How does an antibody grip a surface where carboxylates lie among aromatic and other nonpolar side chains? Covering the nonpolar groups is favorable, but a carboxylate stripped of water needs a new polar partner. This is the challenge at a largely helical site on a bacterial barstar (barnase inhibitor) domain-containing protein.

Target sequence: MATVQLAGDRITDWDSFHTESAQAFGFPDFYGRNMDAWVDCLSYLRDDEGMCRFKLKPKEVLTIEISHSADLHKRLPDLVEDVEFCCTAINDRCEDYGEPPVIELVWK

Starting antibody Fv: VH: EVTLKESGPALVKPTQTLTLTCTFSGFSLSTPGLGIGWIRQPPGKALEWLANIWASTYKAYNPSLKNRLTISKDTSKNQVVLTMTNMDPVDTATYYCARKTWFGFDVWGQGTMVTVSS VL: DIQMTQSPSSLSASVGDRVTITCLASEDIYGALAWYQQKPGKAPKLLIYAADNLESGVPSRFSGSGSGTDYTLTISSLQPEDFATYYCQQTWFIVTTFGGGTKVEIK

A model of the two together, with the target as the first chain:
């Protein structure tokens, strides 16, 4: 089981979200800092060619824990909804491979 | 040189399923950070995004059309296929495929006109 | 969905004029905006990406600016080949959207 933590109290807008994500996931220096780039970088988790520091075994799941999440939900409800939507997009691709979802989003 | 070309029927009857193929060259859809998107344009009207598929096989669809669209790829043939079900005369448009980067559509096909009429 | 409103919907201008086209996003898109040029009967062509980056091969008379929700395409000295329809596109979210277009016509 692989786990990554994002500090919700460090996320104050989309810019800080992308900064915290790039650091936590180890995205490449050319990371595009938009949601296409975020989803794309997290869509290679079980592949040999990675766009982040995690390389998962078949059927292994990356748990993304976001702390201070009650406050984050109050401050940035649209960001929370969009991140959940993007996690679904990452997981939906797994269906084409006959594999279980690769990401579990946990609000702490 | 990067090129893309759309192919498919010029005429489709109402209720039928449209199948369009984008054949491309000059890049590989196995390259991370690249994708193919489909965009349509009714005569005299604005561009409307339909769907994207990326090298990672991550897909995105226009929410207003999601139930009617399916996008897939064959990396070995350098092809992407779009299907759109239950065609209606309002779907008459020029359909484009284009290479998608994180920042937009940097190379476009010439487009193919699809008319939906009985 | 992030809605993109372009203005004006059309304009008339003479060769040599400075032309400004605006694009308004319904929410902050953090500079993730592309501009396209489309001539009649042709496919669109990418001009500008990420709000202010000129695509390779695009003349320097084209420039993009803006931040937040407000973005502008400027043509500093309009040329005969610039009469076309221009579209903006937000590229911030995975559900991408185009503006309604601005037709630039010869006066």
């Amino acid at each position: 089981m692989a786990t990554v933590q994002l500090a919700g109290d460090r996320i104050t807008d989309w810019d800080s979200f992308h900064t915290e994500s790039a650091q936590a996931f180890g995205f490449p220096d050319f990371y595009g800092r938009n949601m296409d780039a975020w989803v794309d970088c997290l869509s290679y988790l079980r592949d040999d060619e990675g766009m982040c520091r995690f390389k998962l075994k078949p059927k292994e799941v990356l748990t993304i824990e976001i702390s201070h999440s009650a406050d984050l939900h109050k401050r940035l409800p649209d960001l929370v909804e969009d991140v959940e939507f993007c996690c679904t997009a990452i997981n939906d691709r797994c269906e084409d491979y006959g594999e279980p979802p690769v990401i579990e989003l946990v609000w702490k | 040189e990067v090129t893309l070309k759309e192919s498919g029927p010029a005429l489709v009857k109402p209720t039928q399923t449209l199948t369009l193929t984008c054949t491309f060259s000059g890049f590989s859809l196995s390259t991370p950070g690249l994708g193919i998107g489909w965009i349509r344009q009714p005569p005299g009207k604005a561009l409307e995004w339909l769907a994207n598929i990326w090298a990672s096989t991550y897909k995105a669809y226009n929410p207003s059309l999601k139930n009617r669209l399916t996008i897939s790829k064959d990396t070995s043939k350098n092809q992407v296929v779009l299907t759109m079900t239950n065609m209606d005369p309002v779907d008459t448009a020029t359909y484009y495929c284009a290479r998608k980067t994180w920042f937009g559509f940097d190379v476009w096909g010439q487009g193919t006109m699809v008319t939906v009429s009985s | 969905d992030i809605q993109m409103t372009q203005s004006p919907s059309s304009l008339s201008a003479s060769v040599g004029d400075r032309v400004t086209i605006t694009c308004l996003a319904s929410e902050d898109i953090y500079g993730a905006l592309a501009w396209y040029q489309q001539k009649p009967g042709k496919a669109p062509k990418l001009l500008i990406y990420a709000a202010d980056n000129l695509e390779s091969g695009v003349p320097s008379r084209f420039s993009g600016s803006g931040s937040g929700t407000d973005y502008t395409l400027t043509i500093s000295s309009l040329q005969p080949e610039d009469f076309a329809t221009y579209y903006c596109q937000q590229t911030w979210f995975i559900v991408t959207t185009f503006g309604g277009g601005t037709k630039v016509e010869i006066k």

All structures and binding outcomes here are computed predictions, with no measurements behind them. Binder residues carry the prefix VH or VL, and unprefixed residues belong to the target. Numbering runs sequentially along each chain. The baseline is the best design so far.

## Round 1: VH F103V

Problem. VH F103, in CDR-H3, rests against G32. Does binding get worse or better with VH F103V?

Solution. Worse, most likely. Valine keeps no stable contact with the target, probably because it is too short to reach G32.

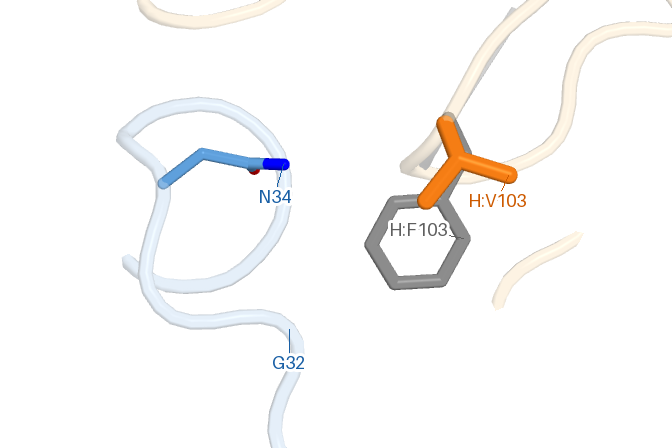
VH F103V near G32 and N34, with the old side chain gray, the new one orange and target residues blue. The close-ups each come from a single predicted structure, whose polar contacts are dashed; only those that persist from model to model count as bonds in the text.

## Round 2: VH S56T

Problem. VH S56, in CDR-H2, hydrogen-bonds to D40 and lies against S43 and Y44, while its backbone bonds to Y44, R93 and Y97. Should we expect VH S56T to improve the binder?

Solution. No, expect a decline. Threonine retains the packing but, of those bonds, only the one to R93. The bonds from VH Y58 to D36 and VL T91 to N34 also disappear. Even one extra methyl seems to crowd this spot.

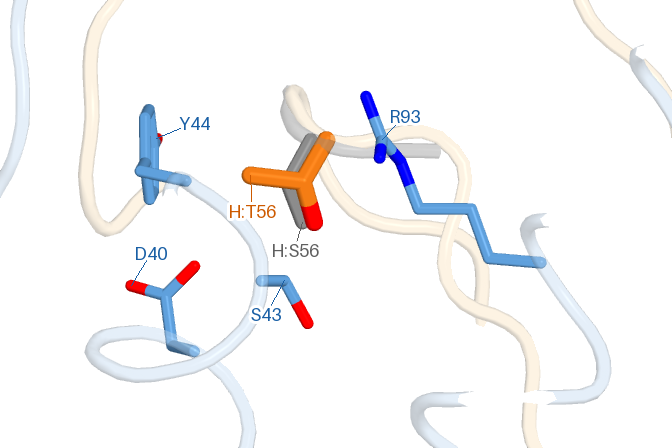
VH S56T with D40, S43, Y44 and R93.

## Round 3: VH W54S/S56F/W102A

Problem. VH W54, in CDR-H2, touches D36, and VH S56 bonds to D40, Y44, R93 and Y97. VH W102, in CDR-H3, nestles among F30, Y31, G32, D36, A37, C41 and M51, hydrogen-bonding to D40 and, through its backbone, N34. What happens with VH W54S/S56F/W102A?

Solution. Predicted binding falls sharply, and no reliable bound arrangement emerges. Removing two indoles while enlarging the serine could hurt in several ways, which this round cannot separate.

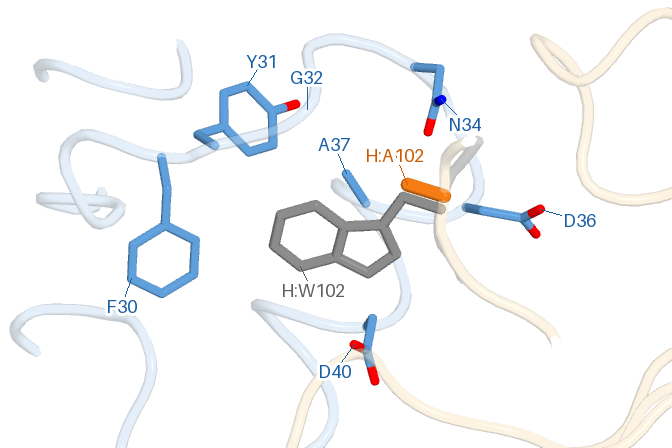
VH W102A overlaid on the baseline pose, near F30, Y31, N34, D36 and D40.

## Round 4: VH S56Y

Problem. VH S56 fits beside D40, S43 and Y44. Would VH S56Y be preferred over the baseline?

Solution. No, the baseline is predicted to bind far better. Tyrosine still touches Y44 and keeps backbone bonds to R93 and Y97, but loses D40 and S43. Contacts vanish as far away as CDR-L3, suggesting that the ring shifts the whole binder.

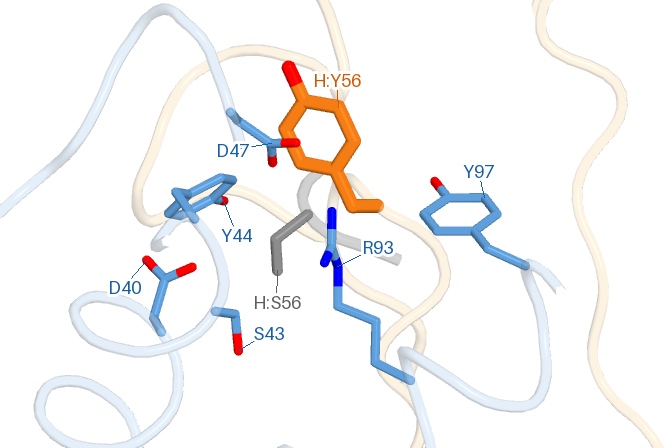
VH S56Y with D40, S43, Y44, R93 and Y97.

## Round 5: VH S56D

Problem. The VH S56 hydroxyl bonds to D40. True or false: VH S56D binds less tightly than the baseline.

Solution. True, with a large predicted loss and no dependable placement on the target. Aspartate probably adds repulsion from D40 to the crowding suspected for threonine and tyrosine.

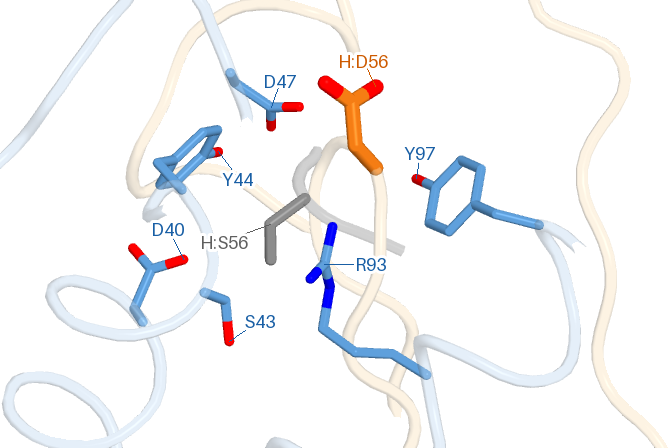
VH S56D overlaid on the baseline pose, near D40, S43, Y44 and D47.

## Round 6: VL T91S

Problem. VL T91, in CDR-L3, bonds to N34 through its backbone. Give the direction of any change in binding for VL T91S.

Solution. Essentially no change is predicted. Serine makes the same backbone bond, so the methyl appears dispensable. The baseline keeps threonine.

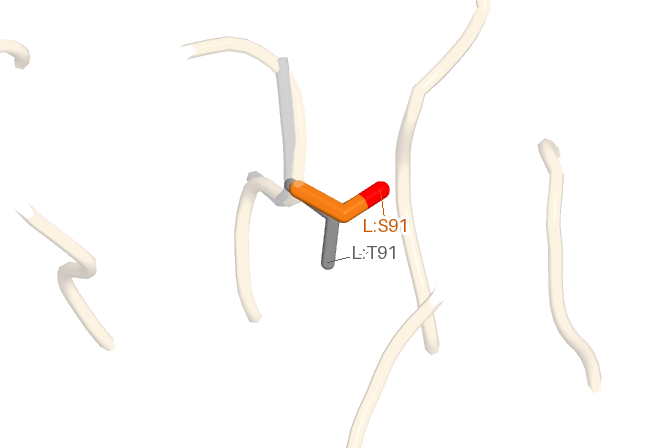
VL T91S, with no target residue close enough to draw.

## Round 7: VH W102Y

Problem. VH W102 contacts a broad patch including F30, A37 and M51, and bonds to D40. Is binding stronger or weaker with VH W102Y?

Solution. Much weaker, the prediction says. The variant cannot be placed with confidence. Aromatic character alone seems insufficient, perhaps because tyrosine matches neither the indole's outline nor the position of its hydrogen-bond donor.

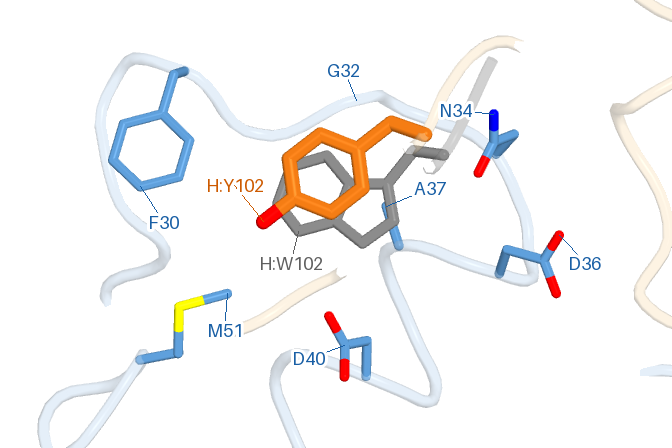
VH W102Y overlaid on the baseline pose, near F30, A37, D40 and M51.

## Round 8: VH Y58V

Problem. VH Y58, in CDR-H2, hydrogen-bonds to D36 and leans on V39 and D40. If we introduce VH Y58V, should the binder improve?

Solution. Yes, a large improvement is expected, and this becomes the baseline. Valine meets V39, A89 and R93. VH W54 now touches D40 and bonds to both the side chain and backbone of D36, while VL I94 leaves D36. The smaller residue plausibly fits the helical surface better and lets the tryptophan settle in.

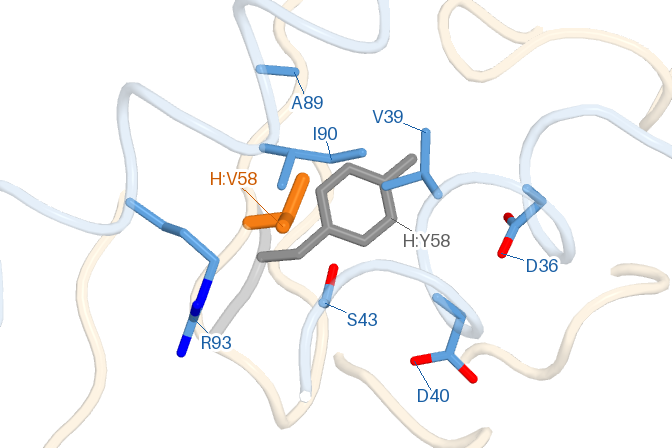
VH Y58V with D36, V39, D40, A89 and R93.

## Round 9: VH W102H

Problem. VH W102 still covers the patch around A37 and bonds to D40. Suppose we introduce VH W102H: what happens to binding?

Solution. Computed binding drops steeply, leaving the bound geometry uncertain. Histidine can donate a hydrogen bond, but its smaller ring probably cannot both fill this space and reach D40.

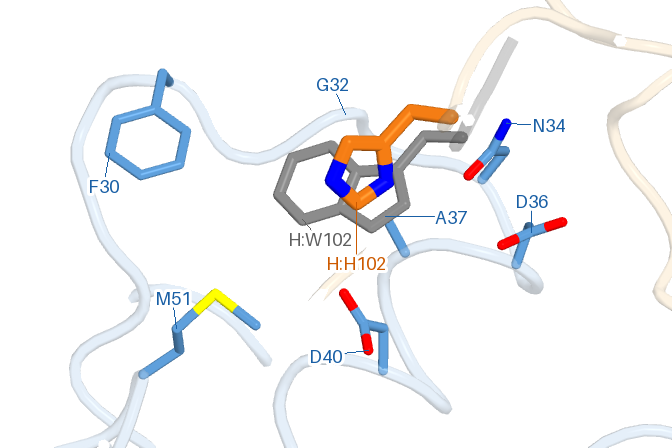
VH W102H overlaid on the baseline pose, near F30, A37, D40 and M51.

## Round 10: VL I94L

Problem. VL I94, in CDR-L3, sits against M35, V39, F85 and C86. Would VL I94L be preferred for engaging the target?

Solution. No, the baseline is expected to bind much better. Leucine touches the same residues, although VH S56 loses a bond it makes to S43 in the current baseline. Branching may matter, but the contacts do not explain so large a loss.

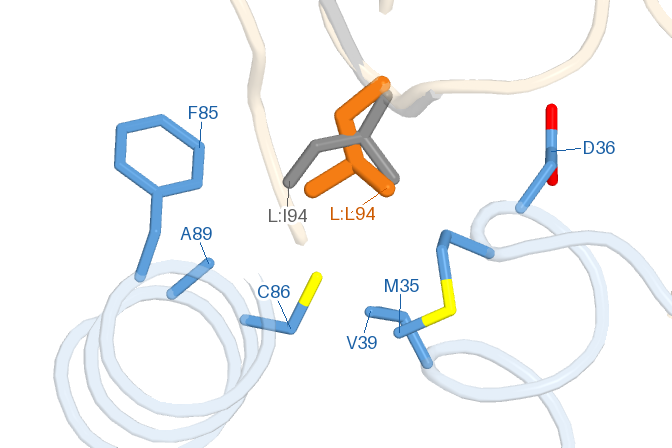
VL I94L with M35, V39, F85 and C86.

## Round 11: VL T91Y

Problem. VL T91 offers its backbone to N34. True or false: VL T91Y weakens binding.

Solution. True, the predicted weakening is large. Tyrosine loses the bond and only grazes N34 and D36, while VH W102 loses contact with D36. New packing by VH W54 and VH K100 does not compensate. Since serine is tolerated, bulk is the likely trouble.

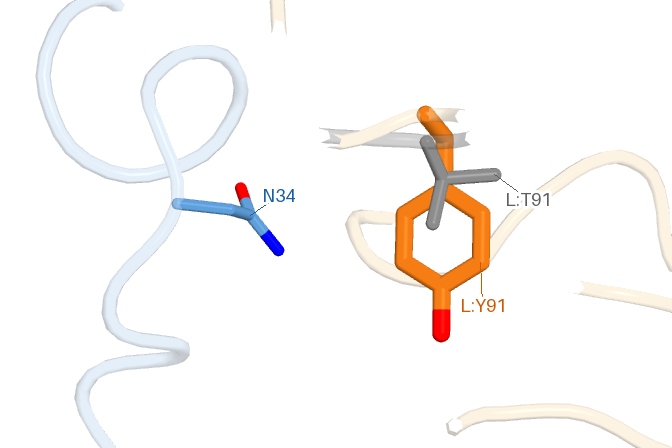
VL T91Y beside N34.

## Round 12: VL V95I

Problem. VL V95, in CDR-L3, touches F85. Which way, if any, does binding move with VL V95I?

Solution. No meaningful shift is predicted, so valine stays. Isoleucine also touches F85, and VH W54 picks up V39. The extra carbon apparently finds little useful surface.

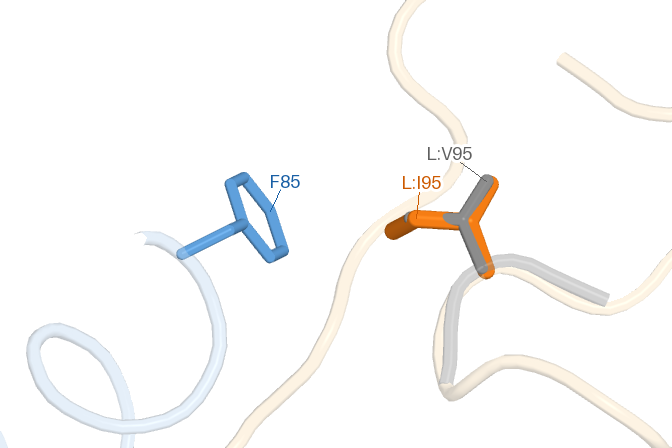
VL V95I beside F85.

## Round 13: VH W102D

Problem. VH W102 lies against D36 and D40 as well as nonpolar F30 and M51. Can you tell whether binding to the target weakens or strengthens with VH W102D?

Solution. It weakens greatly, according to the prediction. Aspartate keeps the backbone bond to N34 but packs only against A37, placing its charge near D36 and D40. Repulsion probably compounds the loss of the indole's fit.

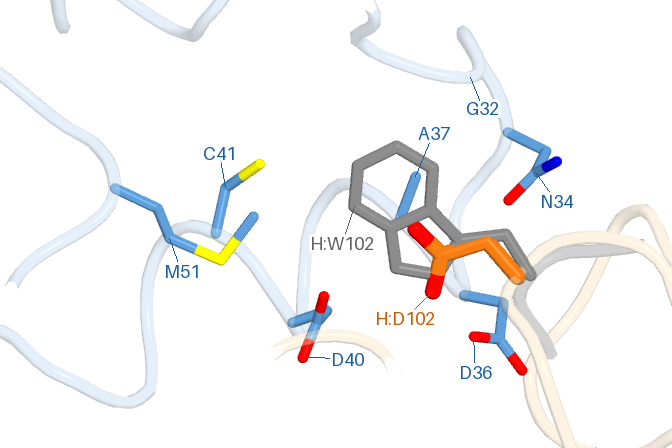
VH W102D with N34, D36, A37 and D40.

## Round 14: VH T57Y/F103Q with VL A32T

Problem. VH T57, in CDR-H2, hydrogen-bonds to Y97, VH F103 touches G32, and VL A32, in CDR-L1, just brushes N34. Should VH T57Y/F103Q with VL A32T improve the binder?

Solution. No, expect a steep decline. VH Y57 trades the bond for packing against Y97, VH Q103 makes no lasting contact, and VL T32 still only brushes N34. Several CDR-H2 contacts also go. Losing G32 echoes round 1, but no single substitution can be blamed.

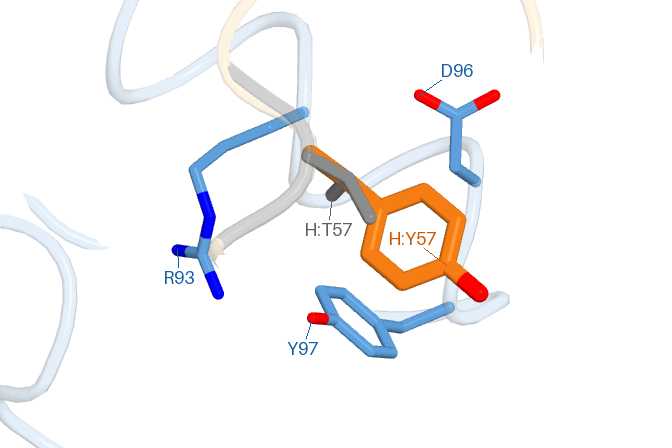
VH T57Y with R93, D96 and Y97.

## Round 15: VL A32N/W92L/F93R

Problem. VL A32 skims N34. In CDR-L3, VL W92 touches W14, H18 and N34 and shares a backbone bond with M35, while VL F93 touches M35, D82, F85 and C86. What happens with VL A32N/W92L/F93R?

Solution. Predicted binding increases, and all three enter the baseline. VL N32 hydrogen-bonds to N34, as VL T91 lets go of it. VL L92 retains W14 and the M35 bond. VL R93 touches W14 and forms salt bridges with D78, E81 and D82. Pairing with that acidic cluster is a plausible benefit, but the credit belongs to the set.

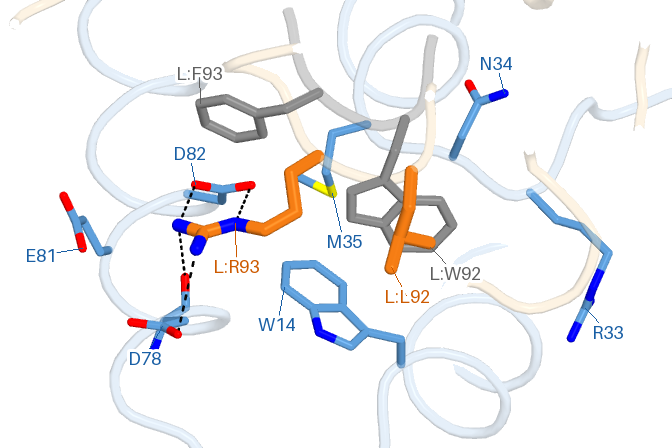
VL W92L/F93R with W14, M35, D78, E81 and D82.

## Round 16: VH T101Q

Problem. VH T101, in CDR-H3, scarcely reaches D36. Would VH T101Q be preferred over the baseline?

Solution. No, neither is predicted to bind better, and threonine stays. Glutamine is just as marginal at D36, suggesting that this side chain contributes little.

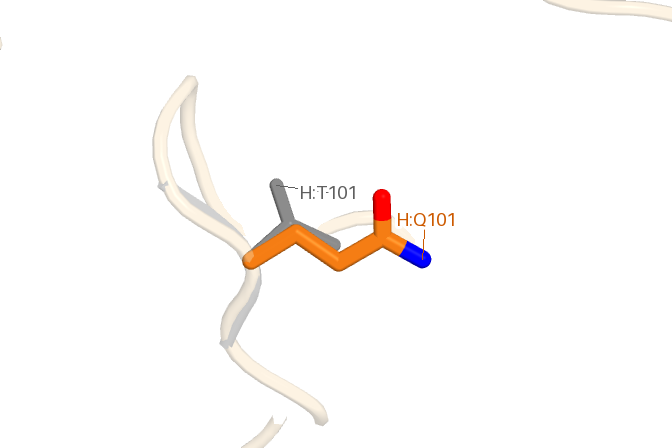
VH T101Q, with no target residue near enough to show.

## Round 17: VH A60L

Problem. VH A60, in CDR-H2, now touches F85. True or false: VH A60L binds less tightly than the baseline.

Solution. False, it is predicted to bind more tightly and is kept. Leucine contacts A89, while VH V58 gains S43 and VH P32 gains E49. VH W54 loses its D36 bonds and V39 contact, so the added packing appears to outweigh those losses.

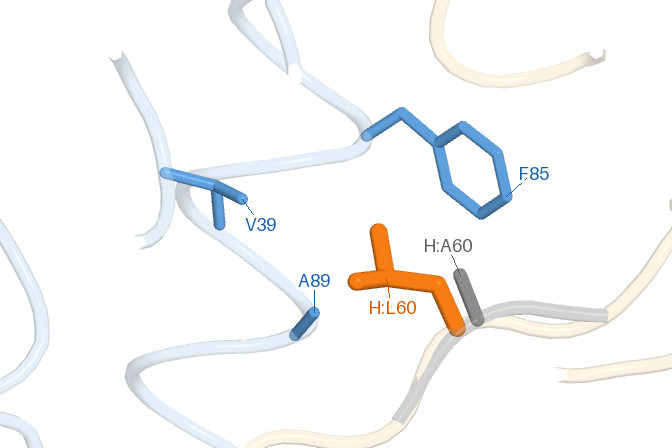
VH A60L with V39, F85 and A89.

## What the predictions favor

The best design carries VH Y58V/A60L and VL A32N/W92L/F93R. Its interface is confidently modelled, and it is predicted to bind far better than the start.

Final sequence: VH: EVTLKESGPALVKPTQTLTLTCTFSGFSLSTPGLGIGWIRQPPGKALEWLANIWASTVKLYNPSLKNRLTISKDTSKNQVVLTMTNMDPVDTATYYCARKTWFGFDVWGQGTMVTVSS VL: DIQMTQSPSSLSASVGDRVTITCLASEDIYGNLAWYQQKPGKAPKLLIYAADNLESGVPSRFSGSGSGTDYTLTISSLQPEDFATYYCQQTLRIVTTFGGGTKVEIK

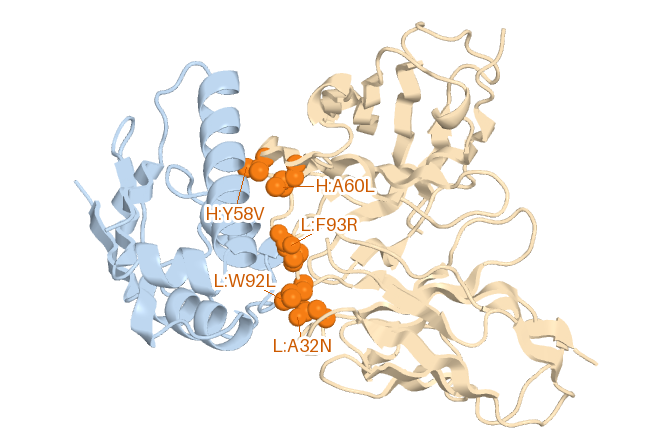
The final complex, with the target pale blue, the binder pale orange and side chains that differ from the start as orange spheres.

The predictions favor tryptophan at VH 102, covering the patch around A37 while bonding to D40, with phenylalanine beside it at VH 103. In CDR-H2 they favor a small serine at VH 56, although its D40 bond is absent from the final model, and aliphatic residues facing A89: valine at VH 58 and leucine at VH 60. VH K59 and VH K100 pair with D96 and D36, but their importance is untested.

On VL, the preference is for threonine or serine at position 91 and isoleucine at 94, against M35, F85 and C86. VL N32, VL L92 and VL R93 are favored together, offering a polar partner for N34, packing for W14 and positive charge for D78, E81 and D82. The predictions argue against replacing VH W102, shrinking VH F103, adding bulk at VH 56 or VL 91, using leucine at VL 94, or bringing carboxylates near D36 and D40.